Side-chain replacements in a nanobody directed at a fimbrin-3 domain

The target was a calponin-homology domain of fimbrin-3, an actin-binding protein of Arabidopsis thaliana. The site comprised helical surfaces and adjoining loops, including both ends of the chain.

Target sequence: DMTDSEIISWANRKVRIMGRKSQIESFKDKSLSSGLFFLDLLWAVEPRVVNWNLVTKGESDDEKRLNATYIVSVARKLGCSVFLLPEDIVEVNQKMILILTASIMYWSL

Starting nanobody (VHH) sequence: QVQLVESGGGLVQAGGSLRLSCAASRRTPVLVAMAWFRQAPGKEREFVAKIKWMRGITTYGDSVKGRFTISRDKGKNTVYLQMDSLKPEDTAVYYCAADYLEAVGLSVKLTDYWGQGTQVTVSS

Predicted complex (target, then binder):
Amino acid sequence: DMTDSEIISWANRKVRIMGRKSQIESFKDKSLSSGLFFLDLLWAVEPRVVNWNLVTKGESDDEKRLNATYIVSVARKLGCSVFLLPEDIVEVNQKMILILTASIMYWSL
Amino acid sequence: QVQLVESGGGLVQAGGSLRLSCAASRRTPVLVAMAWFRQAPGKEREFVAKIKWMRGITTYGDSVKGRFTISRDKGKNTVYLQMDSLKPEDTAVYYCAADYLEAVGLSVKLTDYWGQGTQVTVSS
Repeated sequence: DMTDSEIISWANRKVRIMGRKSQIESFKDKSLSSGLFFLDLLWAVEPRVVNWNLVTKGESDDEKRLNATYIVSVARKLGCSVFLLPEDIVEVNQKMILILTASIMYWSL
Repeated sequence: QVQLVESGGGLVQAGGSLRLSCAASRRTPVLVAMAWFRQAPGKEREFVAKIKWMRGITTYGDSVKGRFTISRDKGKNTVYLQMDSLKPEDTAVYYCAADYLEAVGLSVKLTDYWGQGTQVTVSS
């Protein structure tokens, strides 16, 4: 069994090792609503799965929703069985973000 | 909750083939792996084969390598075990198992679920 802090440590290290700068301190981190951390993480575990031309700055509500929708699409393409909605990312639903991050971790192992 | 339904067991002559199936329900969050185990009378349960669900990576027990093949249909949440070149030593109850990732509070947990088993009998 893994705590949220262990999963966060893993995710931050994975992103950093692959040369990206984003990080989070908790699954309540409001910066998660932009979707950029998850796109960095997805790219870090499988670079071929993220097309950066499809990624917005994540600043406006529309931009956040576009990134979140893209994240859900990429996660499903990787074969994750997470029932995730774009709103879970935009609104920073802690439980759904925890399970998404853990699913990505288990995909990469 | 997650329910595992096995099918395909039966009686077969040595040298024959059987295909086992196990369907997992889709009511729980993230399926991570499915596996087959077997237990012959008077023996400990033995690992047969495993498939990592998301990437399809397979692992086999030494006693079945080269004769058995595990595969999956992701759309049906179903795992299969193709058993070829069967020997009397393969006689056992075969169990399907599935590992699910579940969020519990602020942590995640791997929970394993088990089917009731299906009998495979290989006559000499």

Residues were numbered sequentially along each chain, not by an antibody scheme. All structures and effects came from computation, and none from experiment. Each candidate was made from, and compared with, the best design so far, termed the reference.

1. The starting binder received L to Y at position 101 and V to A at position 108, both in CDR3. L101 had rested on target I99, A102 and Y106, while V108 had contacted target I7, L98 and A102 and made a backbone hydrogen bond with M2. Given these replacements, the binder was predicted to bind far worse. No reliable pose emerged. Alanine may have underfilled a hydrophobic patch, or tyrosine may have crowded it.

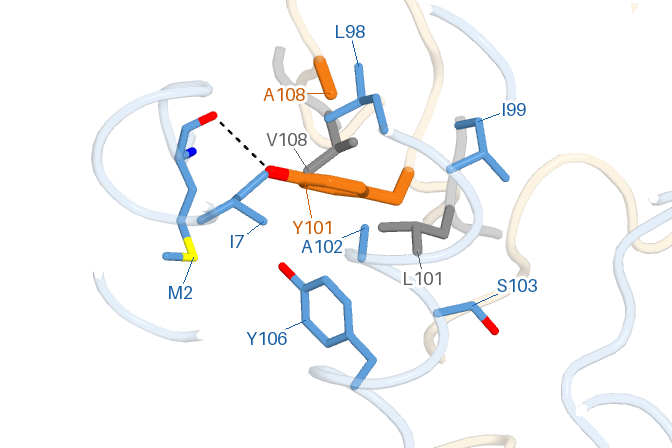
L to Y at position 101 and V to A at position 108, with old side chains gray, new ones orange and target residues, including I7, L98 and Y106, blue. The close-ups each come from a single predicted structure, whose polar contacts are dashed; the text follows the consensus of the predictions, so the two can differ.

2. The replacements were A to G at position 103, S to K at position 107 and L to Y at position 110. A103 had contacted target K95, S107 had grazed target M2, T3, D4 and L98, and L110 had lain against target Y106. In this variant, modelled recognition was much poorer than in the reference. The binder could not be placed with confidence. Glycine may have loosened CDR3, although its effect was not isolated.

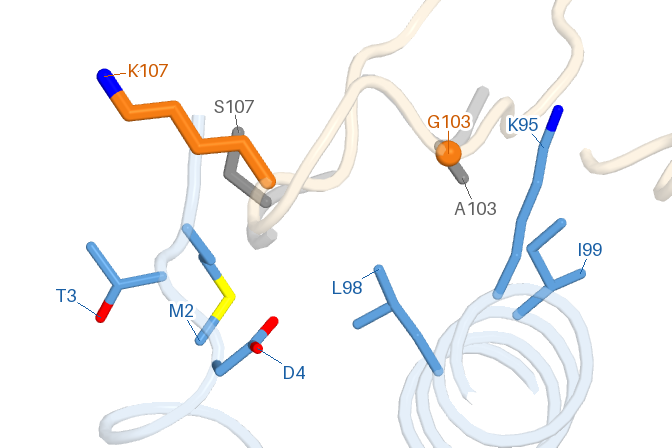
S to K at position 107 and A to G at position 103, near target M2, D4 and K95.

3. This candidate combined P to F at position 29, L to N at position 106 and K to R at position 109. P29 in CDR1 had brushed target S81, L106 had shared a backbone hydrogen bond with target D4, and K109 had contacted target D1. The combination was expected to raise affinity and became the reference. R109 added a salt bridge to target D1, N106 kept the backbone bond, and F29 only grazed target V82. Binder M54 also gained contact with target S103. The charge pairing was a plausible, unproven contributor.

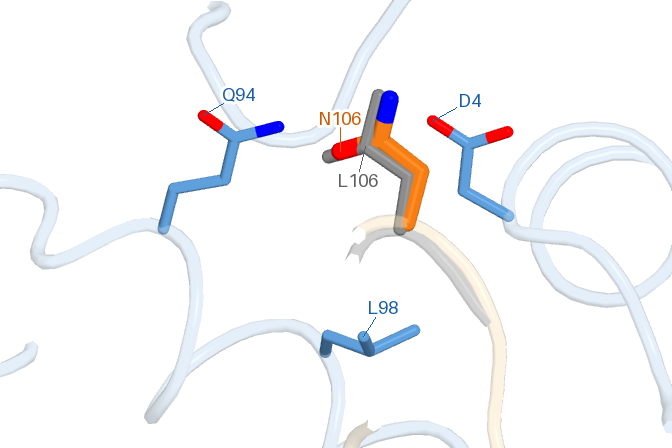
L to N at position 106, beside target D4, Q94 and L98.

4. The binder received V to L at position 30 and R to N at position 109. V30 had lightly touched target S81, I99 and S103, and R109 had paired with target D1. With these changes, much weaker binding was predicted. No dependable complex was obtained. Short, neutral asparagine could not retain the salt bridge, which possibly accounted for part of the loss.

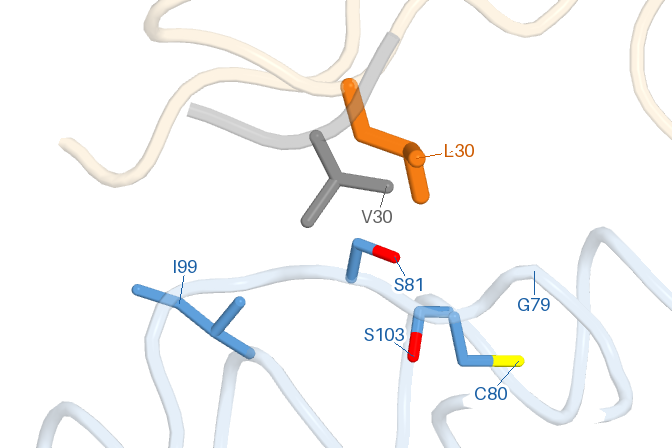
V to L at position 30, near target S81, I99 and S103.

5. The replacements were F to I at position 29, V to W at position 108 and L to Y at position 110. F29 had grazed target V82, V108 had engaged target M2, I7, L98 and A102, and L110 had met target Y106. Computed recognition by this variant fell far below that of the reference. Its pose was uncertain, but tryptophan was plausibly too large for the space that valine had occupied.

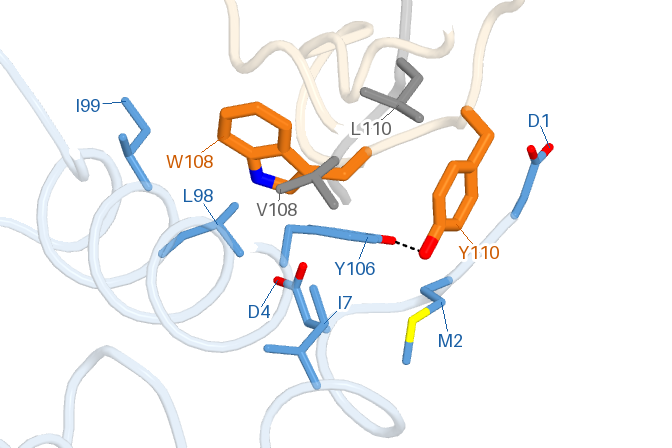
V to W at position 108 and L to Y at position 110, with target I7, L98 and Y106.

6. This candidate carried A to V at position 103, V to I at position 108 and L to K at position 110. A103 had only skimmed target L98 and I99, V108 had engaged target M2, I7, L98 and A102, and L110 had met target Y106. These replacements were expected to increase affinity and were carried forward. V103 settled against target K95, L98 and I99, I108 additionally reached I99, and K110 kept the Y106 contact. Binder V30 also came against target I99. Modestly larger branched side chains probably filled the hydrophobic surface more completely.

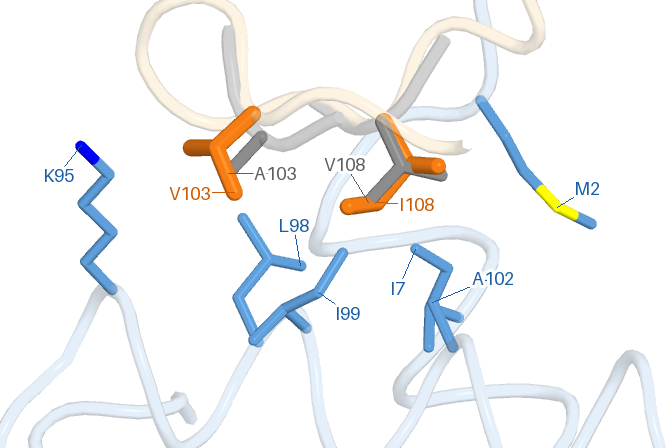
V to I at position 108 and A to V at position 103, with target I7, K95, L98 and I99.

7. The binder received L to N at position 31, M to W at position 54 and R to K at position 109. L31 had brushed target S81, M54 in CDR2 had covered target G79, C80, S103 and W107, and R109 had paired with target D1. So modified, it was predicted to bind far worse. W54 added contact with target Y106 and a hydrogen bond to the G79 backbone, but K109 lacked the salt bridge and N31 made no lasting contact. The hydrogen bond from binder R55 shifted from the backbone of target W107 to that of S108. The lost charge pair or a displaced CDR2 may have outweighed the added contacts.

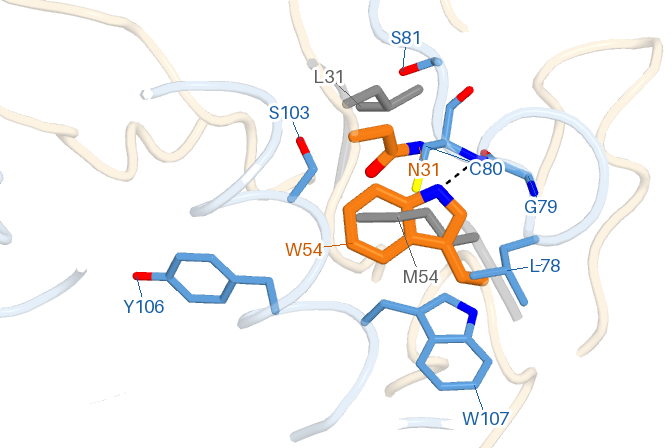
M to W at position 54 and L to N at position 31, near target G79, S81, Y106 and W107.

8. The replacements were L to S at position 31, I to L at position 108 and R to F at position 109. L31 had grazed target S81, I108 had engaged target M2, I7, L98, I99 and A102, and R109 had paired with target D1. In this variant, predicted recognition was much poorer than in the reference. No clear binding mode appeared. Phenylalanine removed the charge, and the different branching of leucine may have fitted less well.

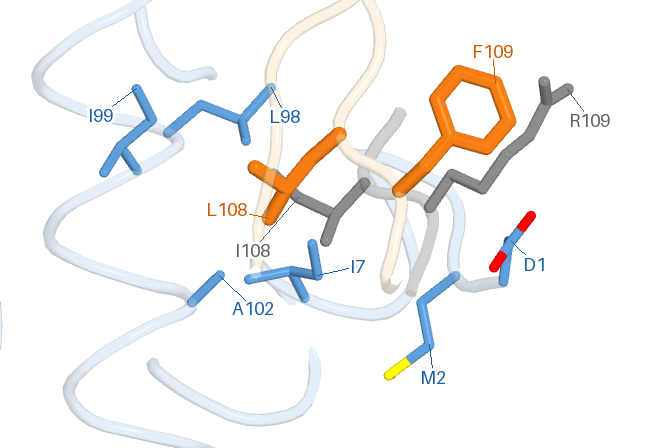
I to L at position 108 and R to F at position 109, with target D1, I7 and L98.

9. This candidate combined L to M at position 31, I to D at position 108 and R to Y at position 109. The outgoing residues had, respectively, brushed target S81, filled the patch around target I7 and L98, and paired with target D1. The set was expected to lower affinity sharply. The pose was unreliable, but burying aspartate among hydrophobic side chains would probably have been costly, as would losing the salt bridge.

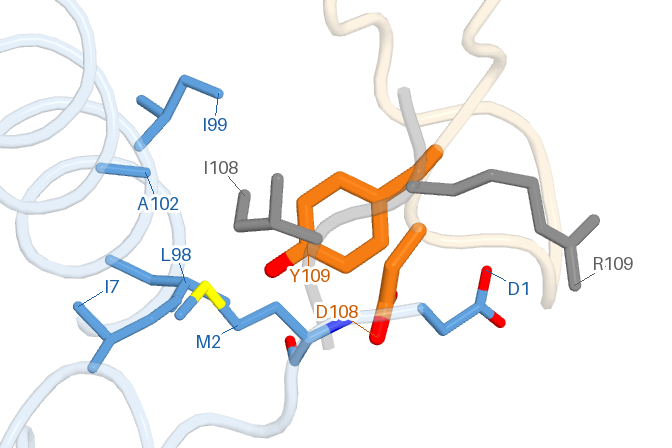
I to D at position 108 and R to Y at position 109, laid onto the reference pose beside target D1, I7 and L98.

10. The binder received V to Y at position 103, R to Y at position 109 and K to W at position 110. V103 had contacted target K95, L98 and I99, R109 target D1, and K110 target Y106. Given these aromatic residues, it was predicted to bind much less well. Its placement remained unresolved. Added bulk and the removal of positive charge from CDR3 were both possible causes.

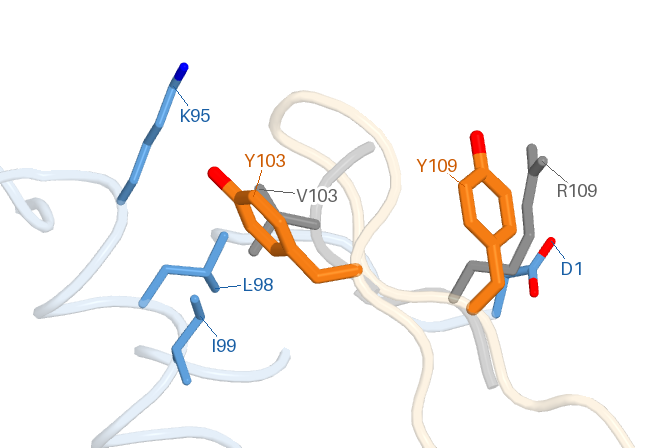
V to Y at position 103 and R to Y at position 109, with target D1, K95, L98 and I99.

11. The replacements were R to S at position 27, M to E at position 54 and R to S at position 55. R27 had made no persistent contact, M54 had covered target G79, C80, S103 and W107, and R55 had lain against target W107 and hydrogen-bonded to its backbone. Modelled recognition in this variant was far below that of the reference. No trustworthy pose resulted. Glutamate probably suited the largely nonpolar surface poorly, and serine lacked the reach of R55.

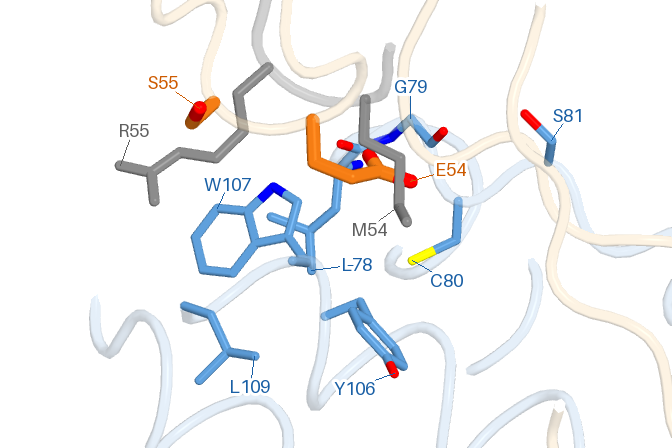
M to E at position 54 and R to S at position 55, near target G79, C80 and W107.

12. This candidate restored starting residues through N to L at position 106, I to V at position 108 and K to L at position 110. N106 had bonded to the backbone of target D4, I108 had engaged target M2, I7, L98, I99 and A102, and K110 had met target Y106. The reversions were expected to lower affinity. The backbone bonds and the Y106 contact survived, but V108 no longer reached target I99. Binder M54 lost target S103, and binder V103 lost target K95, suggesting generally looser packing.

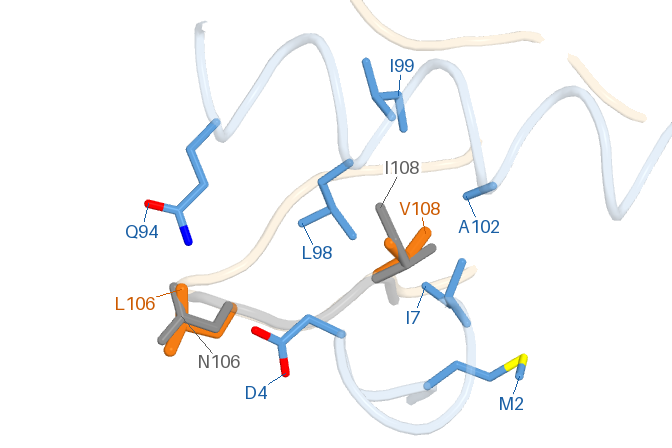
I to V at position 108 and N to L at position 106, with target M2, D4 and I99.

13. The binder received F to P at position 29 and M to F at position 54. F29 had by then no stable contact, whereas M54 had covered target G79, C80, S103 and W107. With this pair, it was predicted to bind better and became the reference. F54 retained those contacts and added target Y106, while P29 stayed disengaged. Aromatic packing was the likelier explanation, although proline might also have shaped CDR1.

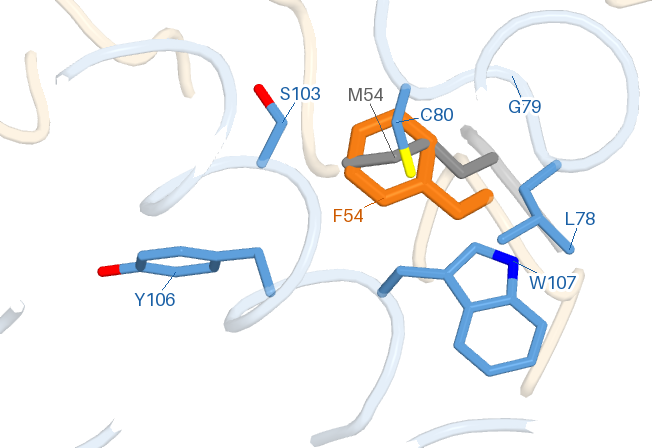
M to F at position 54, among target G79, C80, S103, Y106 and W107.

14. The replacements were R to H at position 27, F to E at position 54 and I to L at position 108. R27 had lacked a regular partner, F54 had spanned target G79, C80, S103, Y106 and W107, and I108 had filled the patch around target I7 and L98. In this variant, computed recognition was far poorer than in the reference. The complex could not be modelled confidently. As in candidates 11 and 8, glutamate at 54 and leucine at 108 may have disrupted hydrophobic packing.

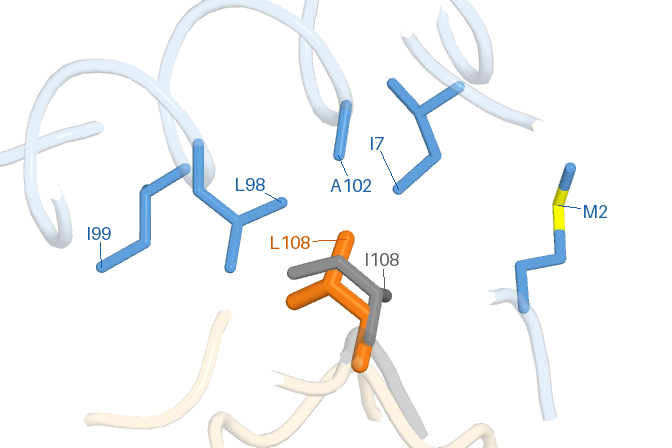
I to L at position 108, with target I7, L98, I99 and A102.

15. This candidate carried I to K at position 57, L to F at position 101 and K to R at position 110. I57 had grazed target L109, L101 had contacted target A102 and Y106, and K110 had also met Y106. The replacements were expected to reduce affinity greatly. F101 added target S103, R110 kept Y106, and K57 had no consistent contact. Binder V30 and I108 both lost target I99, so the larger ring may have pushed its neighbours away from the helix.

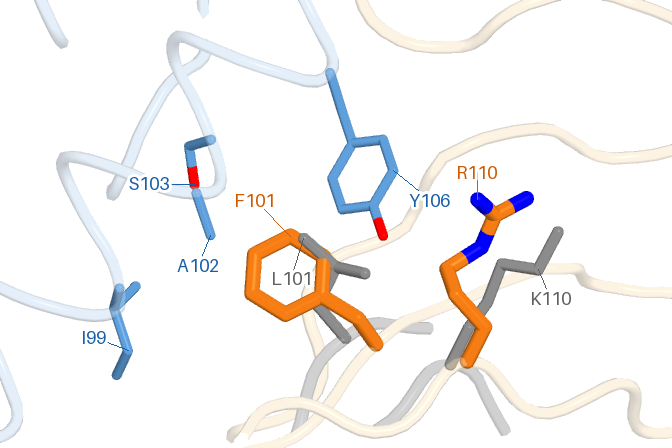
L to F at position 101 and K to R at position 110, beside target I99, A102, S103 and Y106.

16. The binder received V to T at position 32 and K to L at position 52. V32 had rested on target Y106, and K52 had hydrogen-bonded to the backbone of target L109. So altered, it was predicted to bind worse. Neither new residue held a contact, and binder K110 lost target Y106. Leucine had no side-chain hydrogen-bond donor, and the more polar threonine perhaps suited the tyrosine ring less well.

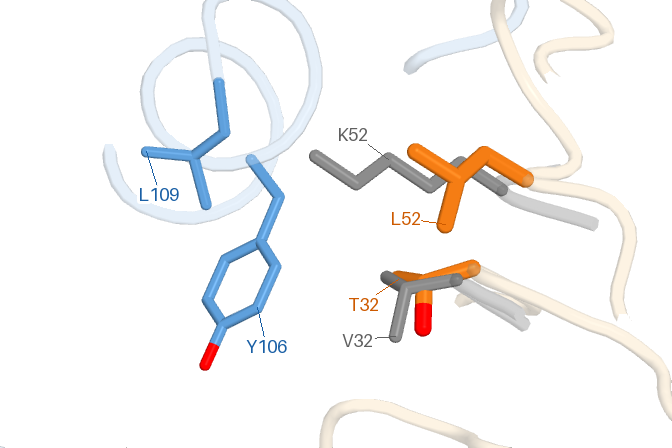
V to T at position 32 and K to L at position 52, near target Y106 and L109.

17. The replacements were R to D at position 27, I to K at position 57 and D to S at position 112. R27 and D112 had made no sustained contact, and I57 had brushed target L109. Predicted recognition in this variant surpassed that of the reference, which it replaced. D27 lightly touched target S81, K57 and S112 had no steady partners, and binder framework residue K74 gained a hydrogen bond to the backbone of target G79. Contacts at the replaced positions did not explain the gain, which may have been indirect.

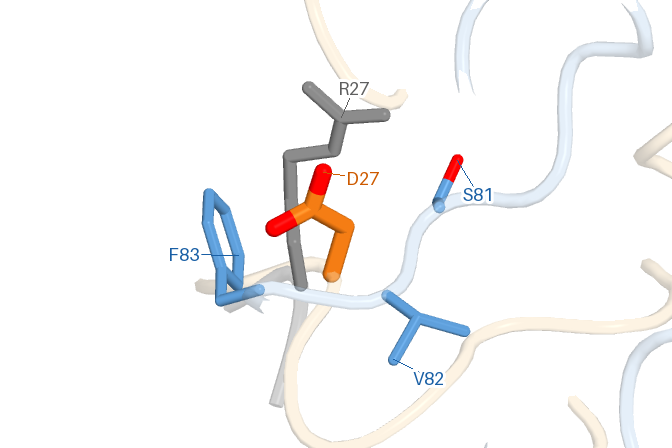
R to D at position 27, near target S81, V82 and F83.

18. This candidate combined T to N at position 28, V to I at position 103 and R to P at position 109. T28 had lacked stable contacts, V103 had lain against target K95, L98 and I99, and R109 had paired with target D1. The combination was expected to lower affinity substantially. No convincing pose was found. Proline could not form the salt bridge and may have distorted the backbone beside binder I108.

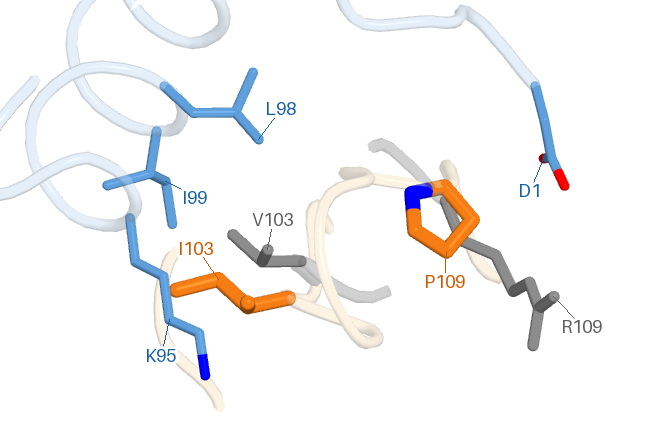
V to I at position 103 and R to P at position 109, with target D1, K95, L98 and I99.

Candidate 17 was the best design overall and was predicted to bind far better than the starting nanobody, with a confidently modelled interface. It accumulated the replacements of candidates 3, 6, 13 and 17, with position 29 returned to proline.

Final sequence: QVQLVESGGGLVQAGGSLRLSCAASRDTPVLVAMAWFRQAPGKEREFVAKIKWFRGKTTYGDSVKGRFTISRDKGKNTVYLQMDSLKPEDTAVYYCAADYLEVVGNSIRKTSYWGQGTQVTVSS

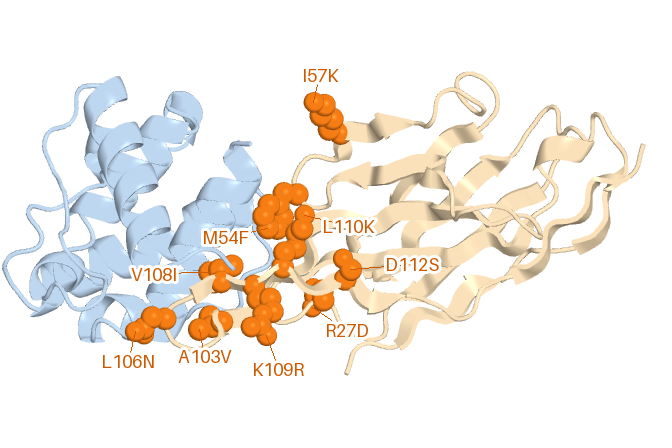
The final complex, with the target pale blue, the binder pale orange and side chains that differ from the start as orange spheres.

The predictions favored medium-sized aliphatic residues in CDR3, with binder L101, V103 and I108 covering the surface around target I7, L98, I99 and A102. Binder positions 106 and 108 supplied backbone hydrogen bonds to target D4 and M2, and arginine at 109 supplied a salt bridge to target D1. In CDR2, they favored phenylalanine at 54 against target G79, C80, Y106 and W107, flanked by the long hydrogen-bond donors K52 and R55. Binder V30, V32, K74 and K110 completed the interface.

The predictions disfavored candidates with acidic residues at binder positions 54 or 108, aromatic residues at 101, 103 or 108, alanine or leucine at 108, or no long donor at 52 or 55. Every candidate that gave up R109 also fared much worse. Because replacements were always made in groups, these single-position preferences remained inferences.